The binder covered a patch of a BLUF domain-containing protein from Sphingomonadaceae where a set of β-strands meets a helical stretch. Methionine, isoleucine, leucine and phenylalanine side chains made much of this surface nonpolar, while several arginines, a lysine and two glutamates supplied charge.

Target sequence: MYRLVYMSRPTREMDGDEADDLLRRAKNNNDRNEITGILIHDRRRYYQYLEGDEAKVEATFARISLDKRHQAIIRLKSGTINRRQFPEWAMASKTVSADESLRASVERLVQHCDDELAAELLNFAEARDRAAANEAARPDKV

Starting binder, a miniprotein of 73 residues: SLFDELAAIENPTREDVEEQARLAKELIEESTISDQDKEFFNFVIDFLMPSGYSGKRKQITLRRYYDLVLEQQ

A model of the two together, with the target as the first chain:
């Protein structure tokens, strides 16, 4: 079993319909390749953890890296893992809802993960929620 | 450059990686890349530095970062 983790940003800000379409296509591609994992995103940045067969995971990442809808793709880590952490592909999003923090959404999705992976995913969600809170605190007050 | 020297250390200390991160943020600020890319790269550093990643993994990621900024100029 192999996993790959990356961050990226979209070339432009996506609305809710564009985000849903992206997620549907990603899920279909991953199902065909027996790739599972989690995608965490908002309108400014993506974090994805992919797991499955090494050749298929690397080919999927290579295709993502050539997709003009993404920029600034950074591989954070990759390598062998003992077992699949997500039996089904999971997603958490802040593109269409403000009712719940991204951390709260992610927390529900990582209950079966190893502690180290869950902590990393929650750390990303918390960093994103802090960034969003700073924007909401009116940084341009004169 | 000091960034290149820090990126080449085989067993970087926490202090080495923290200095590398400071230099990466300076490069970003002085660069001609878009404000959206500056925001994204700064977010990645802010995520990476308190993470549980090893010092070596942080060093490699900061190097990749630097290369991406140079490629876009």
């Amino acid at each position: 079993m192999y996993r790959l983790v990356y961050m990226s940003r979209p070339t432009r800000e996506m609305d809710g319909d564009e985000a849903d379409d992206l997620l549907r296509r990603a899920k279909n591609n991953n199902d065909r390749n027996e790739i599972t994992g989690i995608l965490i995103h908002d309108r400014r940045r993506y974090y994805q953890y992919l797991e499955g067969d090494e050749a298929k995971v690397e080919a999927t990442f290579a295709r993502i890296s050539l997709d003009k809808r993404h920029q600034a793709i950074i591989r954070l880590k990759s390598g062998t893992i003992n077992r699949r952490q997500f039996p089904e592909w999971a997603m958490a999003s802040k593109t269409v809802s403000a009712d719940e923090s991204l951390r709260a959404s992610v927390e529900r999705l990582v209950q079966h993960c190893d502690d180290e992976l869950a902590a990393e995913l929650l750390n990303f969600a918390e960093a994103r929620d802090r960034a969003a809170a700073n924007e909401a605190a009116r940084p341009d007050k004169v | 450059s000091l960034f290149d020297e820090l990126a080449a250390i085989e067993n970087p200390t926490r202090e080495d990686v923290e200095e590398q991160a400071r230099l990466a943020k300076e490069l970003i600020e002085e660069s001609t890349i878009s404000d959206q890319d500056k925001e994204f790269f700064n977010f990645v550093i802010d995520f990476l530095m308190p993470s549980g990643y090893s010092g070596k993994r942080k060093q490699i990621t900061l190097r990749r970062y630097y290369d991406l900024v140079l490629e876009q100029q």

The binder's third helix laid Phe40, Phe41, Phe43 and Phe47 across the patch. Tyr53 reached the target from the following loop, and the fourth helix lay along the target strand carrying Ile74. All structures and outcomes here were computed, and none was measured at the bench. Each step applied one or two substitutions to the baseline, the best design up to that point.

## Step 1: S34W and E39Q

The binder's loop residue Ser34 grazed target Arg9, while Glu39, in the third helix, formed salt bridges with target Arg44 and Arg45. Substituting both was predicted to be harmless but no help, and the baseline stood. Trp34 and Gln39 made only glancing contacts. Losing the bridges may have been offset by removing a negative charge near target Glu135.

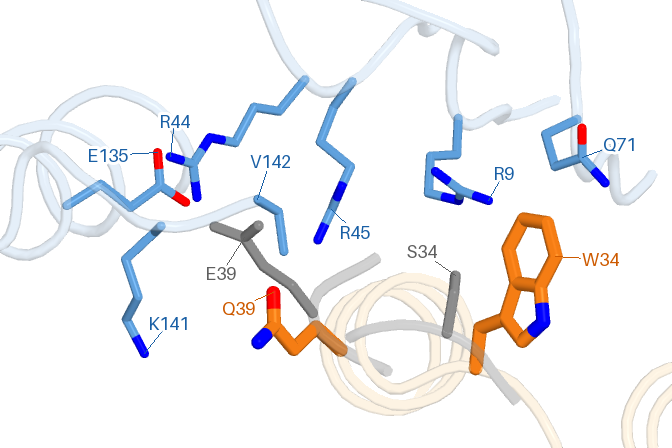
S34W and E39Q, with old side chains in gray, new ones in orange, and target residues, including Arg9, Arg44 and Arg45, in blue. These views use one predicted model apiece and draw its polar contacts as dashes; the text counts only contacts that most of the models share.

## Step 2: D37L and T61V

In the binder's third helix, Asp37 paired with target Arg9; in the fourth, Thr61 brushed target Ile74, Arg75 and Leu76. The modelled interaction became much stronger, and both substitutions entered the baseline. Leu37 rested against target Gln71 and Val61 against target Leu76. Exchanging threonine's hydroxyl for a methyl plausibly suited that nonpolar neighbor, although the gain could not be assigned to either substitution alone.

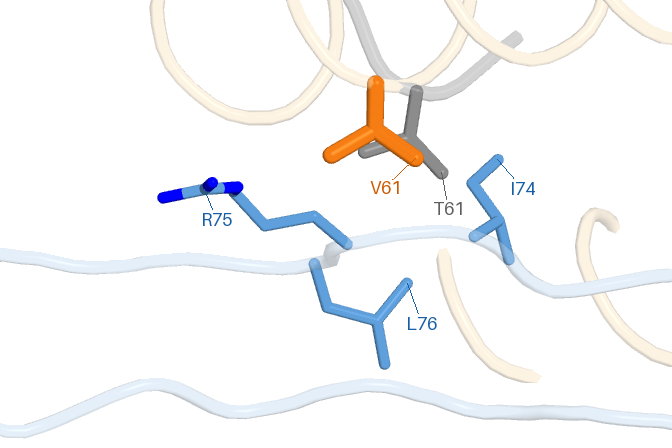
T61V beside target Ile74, Arg75 and Leu76.

## Step 3: F47H

Phe47, in the binder's third helix, lay against target Met7, Tyr47, Glu120 and Phe124. Histidine was predicted to impair binding severely and was not kept. The variant could not be placed on the target with confidence. A smaller, more polar ring was probably a poor match for this largely hydrophobic site.

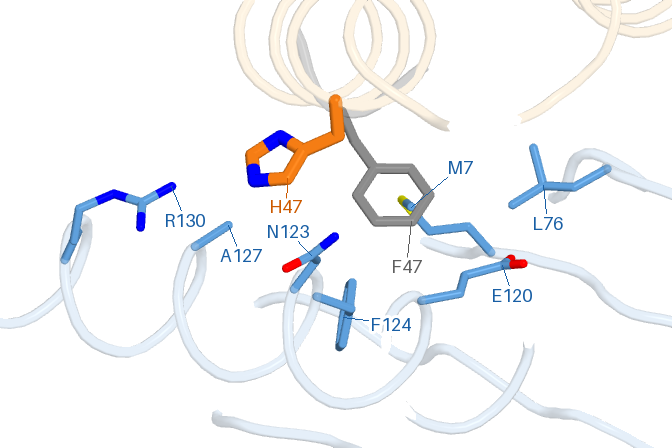
F47H laid onto the baseline's pose, near target Met7, Glu120 and Phe124.

## Step 4: F40Y and V61W

The binder's Phe40 sat among target Met7, Ser8, Arg9, Arg45 and Ala72, and its Val61 touched target Leu76. Enlarging both made the modelled interaction much weaker. Tyr40 nevertheless kept its neighbors and hydrogen-bonded to the backbone of target Met7 and Ala72, while Trp61 still met Leu76. The contacts did not explain the loss; burying a hydroxyl or accommodating the bulky indole may have been costly.

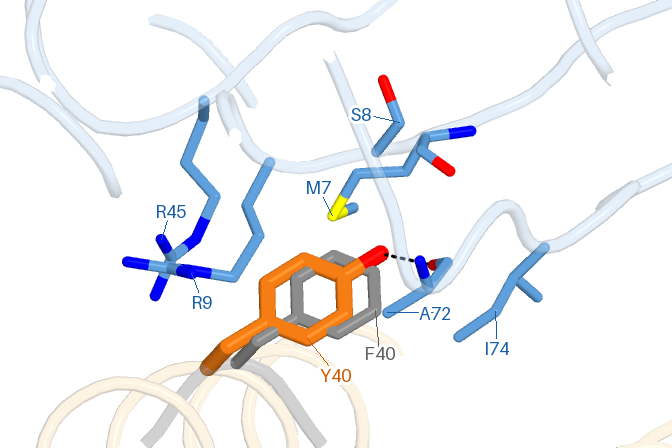
F40Y among target Met7, Ser8, Arg9, Arg45, Ala72 and Ile74.

## Step 5: Q36Y

Gln36, in the binder's third helix, leaned on target Arg9. Tyrosine here was predicted to be very harmful. It retained that contact and added one with target Arg44, so the contacts offered no clear cause. Touching more of the target did not in itself make a better design.

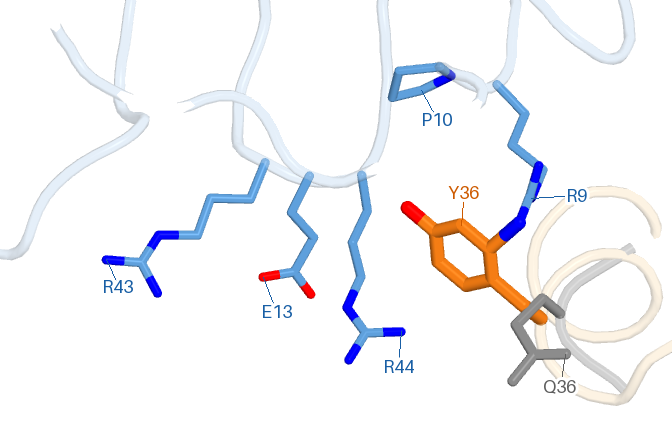
Q36Y with target Arg9, Arg44 and nearby residues.

## Step 6: F40E and V44I

These substitutions lay a turn apart on the binder's third helix, where Phe40 occupied the site around target Met7 and Val44 touched target Ile74. Together they weakened the modelled interaction greatly. The binder shifted, and Glu40 formed a salt bridge with target Arg45 but lacked the ring's contacts with Met7, Ser8 and Ala72. Ile44 only skimmed the surface. A charge pair probably could not repay the lost nonpolar packing, though the two effects were not separated.

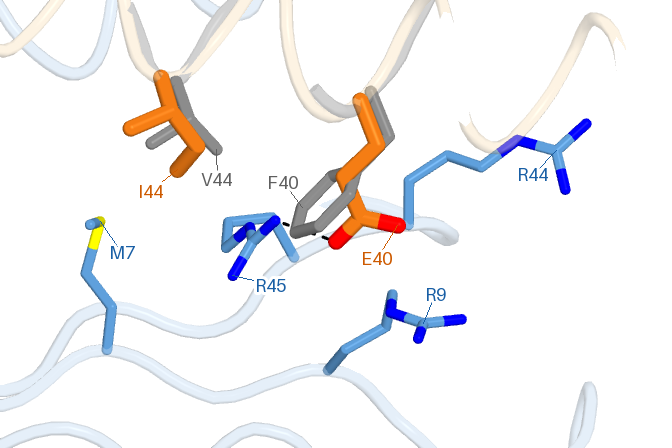
F40E and V44I near target Met7, Arg9, Arg44 and Arg45, with the old binder laid onto the new pose.

## Step 7: Y53E

From the binder's loop, Tyr53 lay against target Leu76, Lys77 and Glu120, hydrogen-bonding to the last. Glutamate was predicted to impair binding. It gained a salt bridge with Lys77 but gave up the ring's contacts and brought negative charge close to Glu120, which likely outweighed the new pairing.

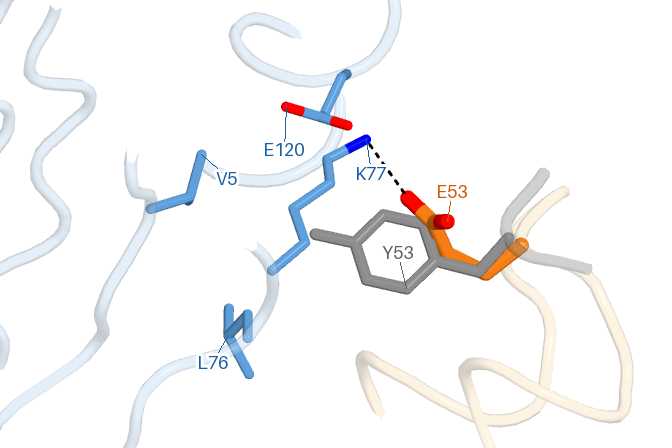
Y53E with target Val5, Leu76, Lys77 and Glu120.

## Step 8: R57I and R64I

On the binder's fourth helix, Arg57 touched target Lys77, while Arg64 lay against target Ile74 and Arg75 and hydrogen-bonded to the latter's backbone. With two isoleucines, the modelled interaction was far weaker. The binder moved, leaving Ile57 without a stable partner and Ile64 touching only Ile74. The arginines' reach may have mattered more than any repulsion from their positive neighbors.

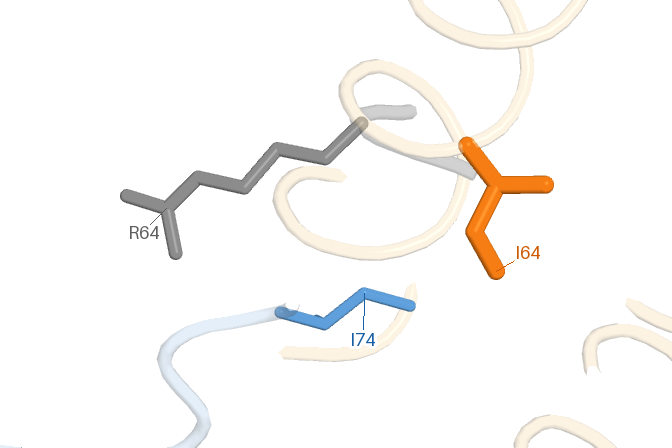
R64I beside target Ile74, with the old binder laid onto the new pose.

## Step 9: L37K

The binder's Leu37 had rested on target Gln71 since step 2. Lysine was predicted to be neutral, so leucine stayed. Lys37 made the same contact, presumably through its methylene chain, suggesting that the position did not need a strictly hydrophobic residue.

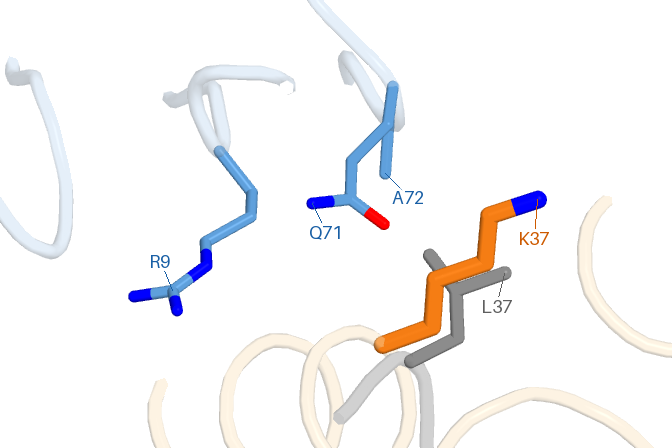
L37K with target Arg9, Gln71 and Ala72.

## Step 10: G52N

Gly52, next to Tyr53 in the binder's loop, had no lasting contact with the target. Asparagine was predicted to be harmful. It found no partner either, and the binder's Phe47 lost touch with target Glu120. Direct contacts explained little, but glycine permits unusual backbone angles and may have helped shape the loop.

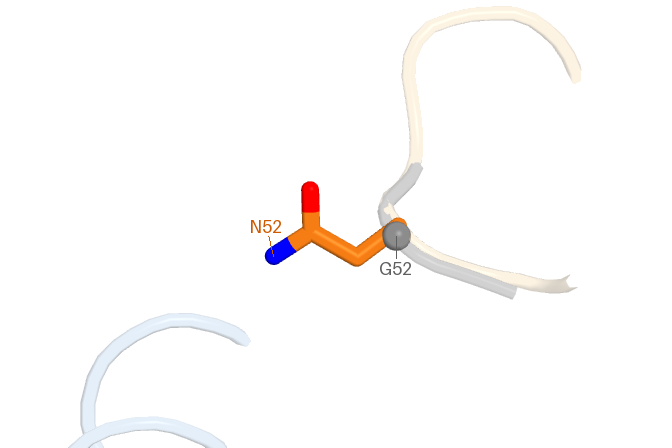
G52N, with no target residue close enough to be drawn.

## Step 11: Q72M

Near the end of the binder's fourth helix, Gln72 lightly touched target Gln71. Methionine left predicted binding about the same and was not adopted. It settled against target Ala72, a contact that was apparently too peripheral to matter.

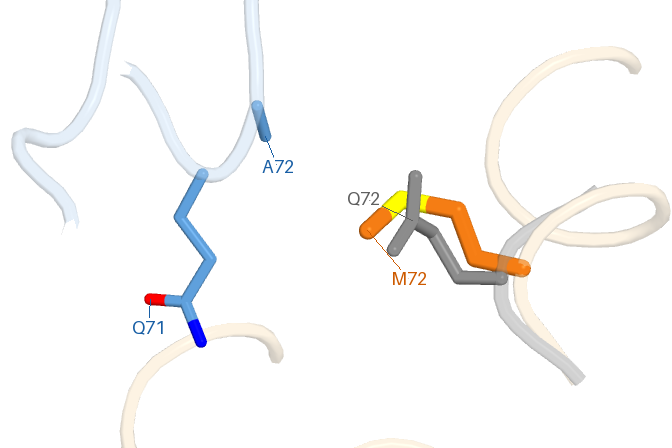
Q72M beside target Gln71 and Ala72.

## Step 12: Y53F

This substitution removed only the hydroxyl through which the binder's Tyr53 bonded to target Glu120. The modelled interaction weakened. Phe53 still lay against target Leu76, Lys77 and Glu120, pointing to the missing hydrogen bond as the likely cause, although the binder's Phe47 also parted from Glu120.

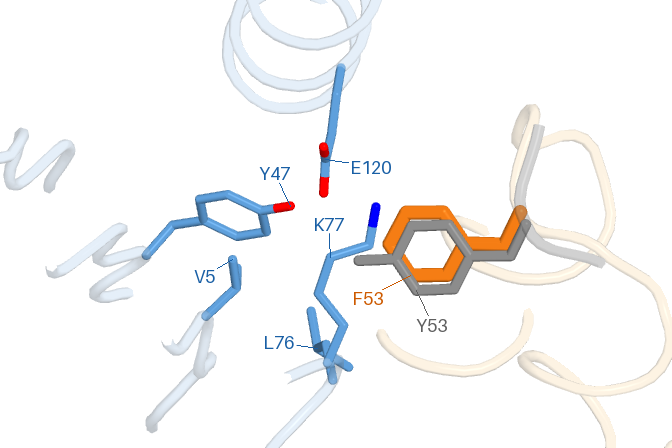
Y53F with target Leu76, Lys77, Glu120 and their neighbors.

## Step 13: R64K

Lysine preserved the charge of the binder's Arg64, which touched target Ile74 and Arg75 and bonded to the backbone there. The exchange was predicted to impair binding. Lys64 held no steady contact, so positive charge alone seemed insufficient; arginine's greater length and broad guanidinium group probably reached the strand better.

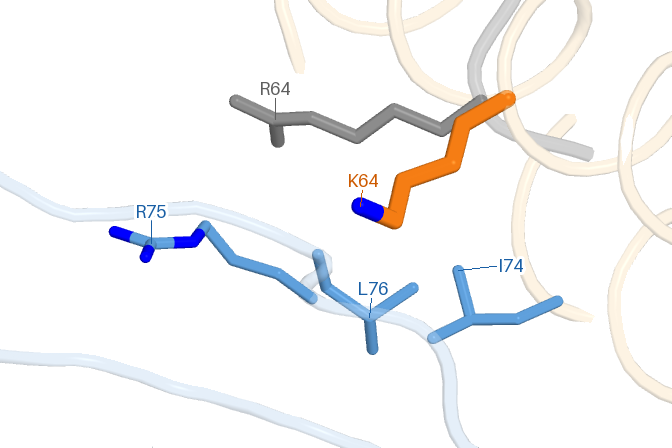
R64K beside target Ile74, Arg75 and Leu76.

## Step 14: E30K and Q36E

Glu30, in the binder's second helix, had no regular partner on the target, whereas Gln36 touched target Arg9. The pair made no appreciable difference to predicted binding, and neither was retained. Lys30 stayed out of the interface. Glu36 lay against Arg9 without forming a salt bridge, apparently acting much like the similarly shaped glutamine.

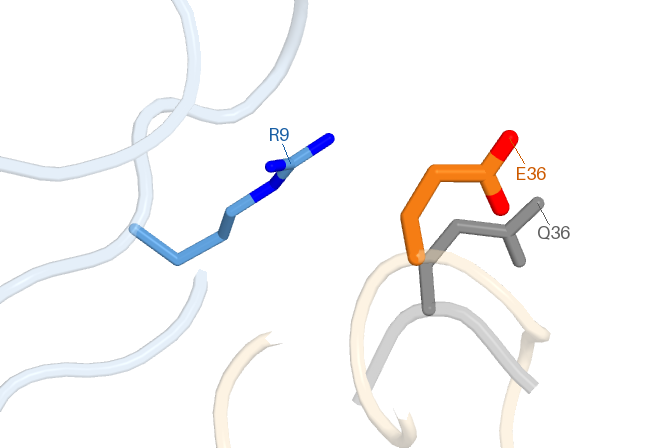
Q36E beside target Arg9.

## Step 15: Y53F and R57L

The binder's Tyr53 and Arg57 both touched target Lys77, and the tyrosine also bonded to target Glu120. Replacing them was predicted to be harmful. Phe53 kept its contacts with target Leu76 and Lys77 but lost Glu120, while Leu57 met Leu76. The added nonpolar contact evidently did not rescue the loss seen with Y53F alone.

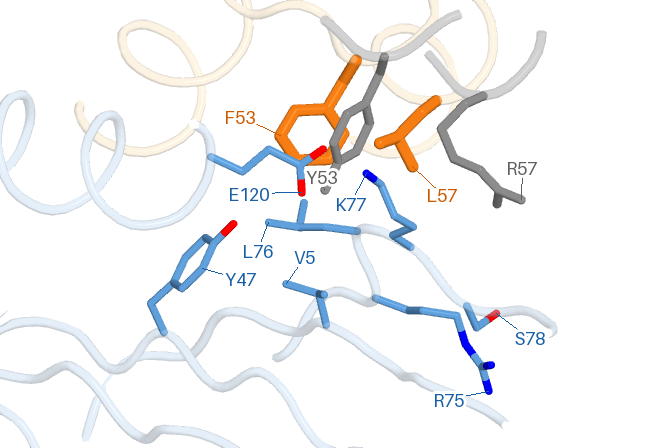
Y53F and R57L near target Leu76, Lys77 and Glu120.

## Step 16: Q36K

The binder's Gln36, resting on target Arg9, became lysine. A weaker modelled interaction followed. Lys36 maintained the contact but placed two positive charges together. Repulsion was a reasonable explanation, consistent with the tolerance of glutamate in step 14.

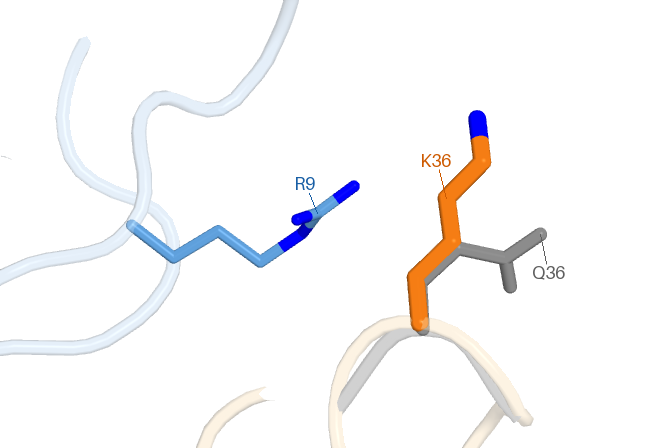
Q36K beside target Arg9.

## Step 17: R64Y and L68W

Arg64 and Leu68, on successive turns of the binder's fourth helix, both touched target Ile74. Aromatic replacements were predicted to impair binding. Tyr64 stayed on Ile74 and bonded to the backbone of target Ile73 instead of Arg75, but Trp68 made no consistent contact. The large rings may have fitted poorly along the strand, though neither could be blamed individually.

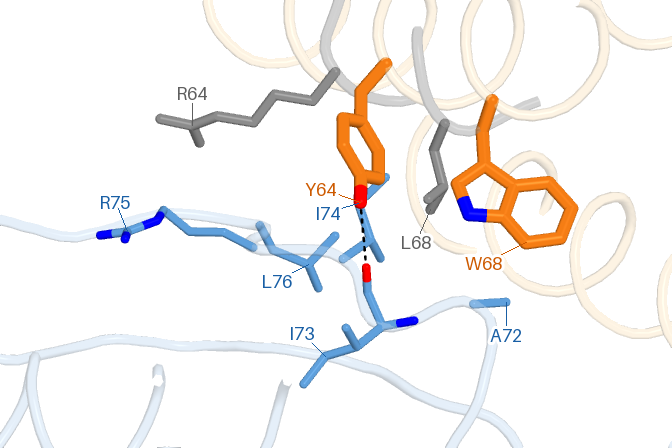
R64Y and L68W along target residues Ala72 to Leu76.

## Step 18: Y53D

Aspartate replaced the binder's Tyr53, which spanned target Leu76, Lys77 and Glu120. The modelled interaction grew weaker. Like glutamate before it, Asp53 paired with Lys77 while sitting near the like charge of Glu120. An acid again seemed a poor substitute for a ring bearing a hydrogen-bond donor.

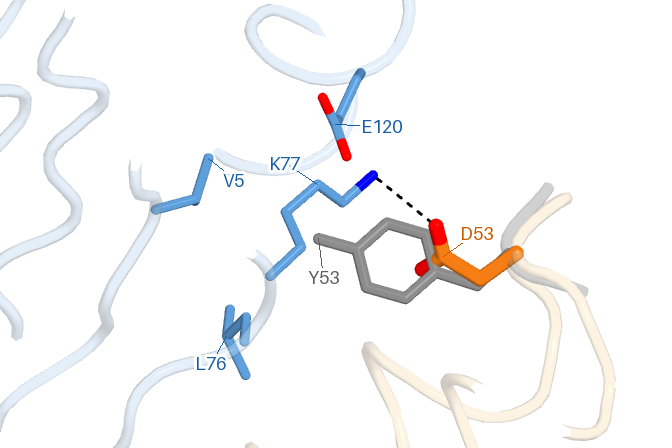
Y53D with target Val5, Leu76, Lys77 and Glu120.

## Step 19: Y65I

In the baseline, Tyr65 of the binder's fourth helix only grazed target Ile74. Isoleucine was predicted to improve binding and was carried forward. Ile65 packed against Ile74, and the binder's Phe40 and Phe41 gained contacts with target Ile74 and Ala72, respectively. The compact side chain probably let these nonpolar surfaces fit more closely. The binder's Arg64 lost its Ile74 contact and its bond to the target backbone, so neither appeared indispensable in this setting.

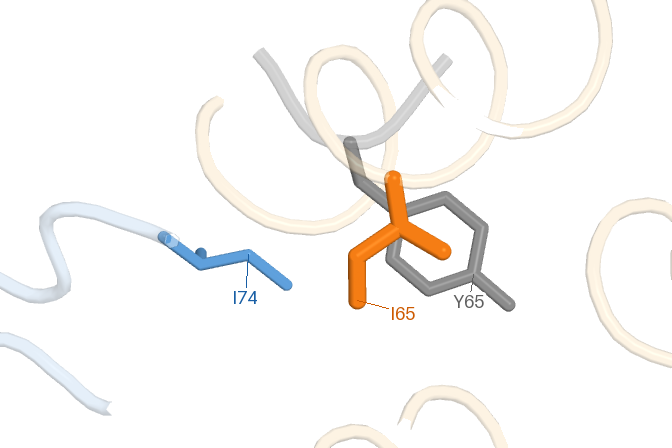
Y65I beside target Ile74.

## The resulting design

The best design carried D37L, T61V and Y65I. It was predicted to bind much better than the starting design, and its interface was modelled with confidence.

Final sequence: SLFDELAAIENPTREDVEEQARLAKELIEESTISDQLKEFFNFVIDFLMPSGYSGKRKQIVLRRIYDLVLEQQ

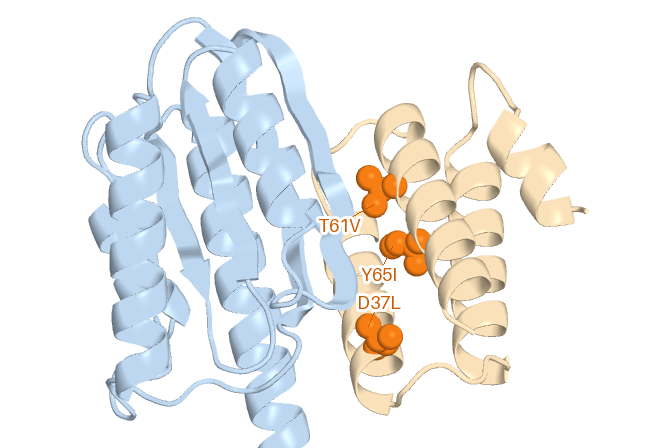
The whole final complex, with the target in pale blue, the binder in pale orange, and the side chains changed by D37L, T61V and Y65I as orange spheres.

## What the predictions favored

The predictions favored an aromatic core on the binder's third helix, with Phe40, Phe41, Phe43 and Phe47 covering the target around Met7, Ala72, Ile74 and Phe124. Histidine at binder position 47 was strongly disfavored, as were both pairs of substitutions that made position 40 more polar. The case for Phe41 and Phe43 rested on their contacts alone.

Along target Ile74 and Leu76, the preferred binder presented compact aliphatic side chains: Val44, Val61, Ile65 and Leu68. Only Ile65 was tested in isolation, but variants that included tryptophan at 61 or 68 fared worse. The binder's loop did best with glycine at 52 and tyrosine at 53, whose ring and hydroxyl both appeared to count; phenylalanine and the acids fell short there.

At the binder's margins, the predictions supported keeping arginine at 64 and, less certainly, at 57. Position 36, beside target Arg9, accepted glutamine or glutamate, whereas lysine and especially tyrosine were best avoided. Binder positions 30, 34, 37, 39 and 72 tolerated the substitutions tried. Overall, the modelled target rewarded closely fitted nonpolar packing, and new salt bridges did not compensate for giving it up.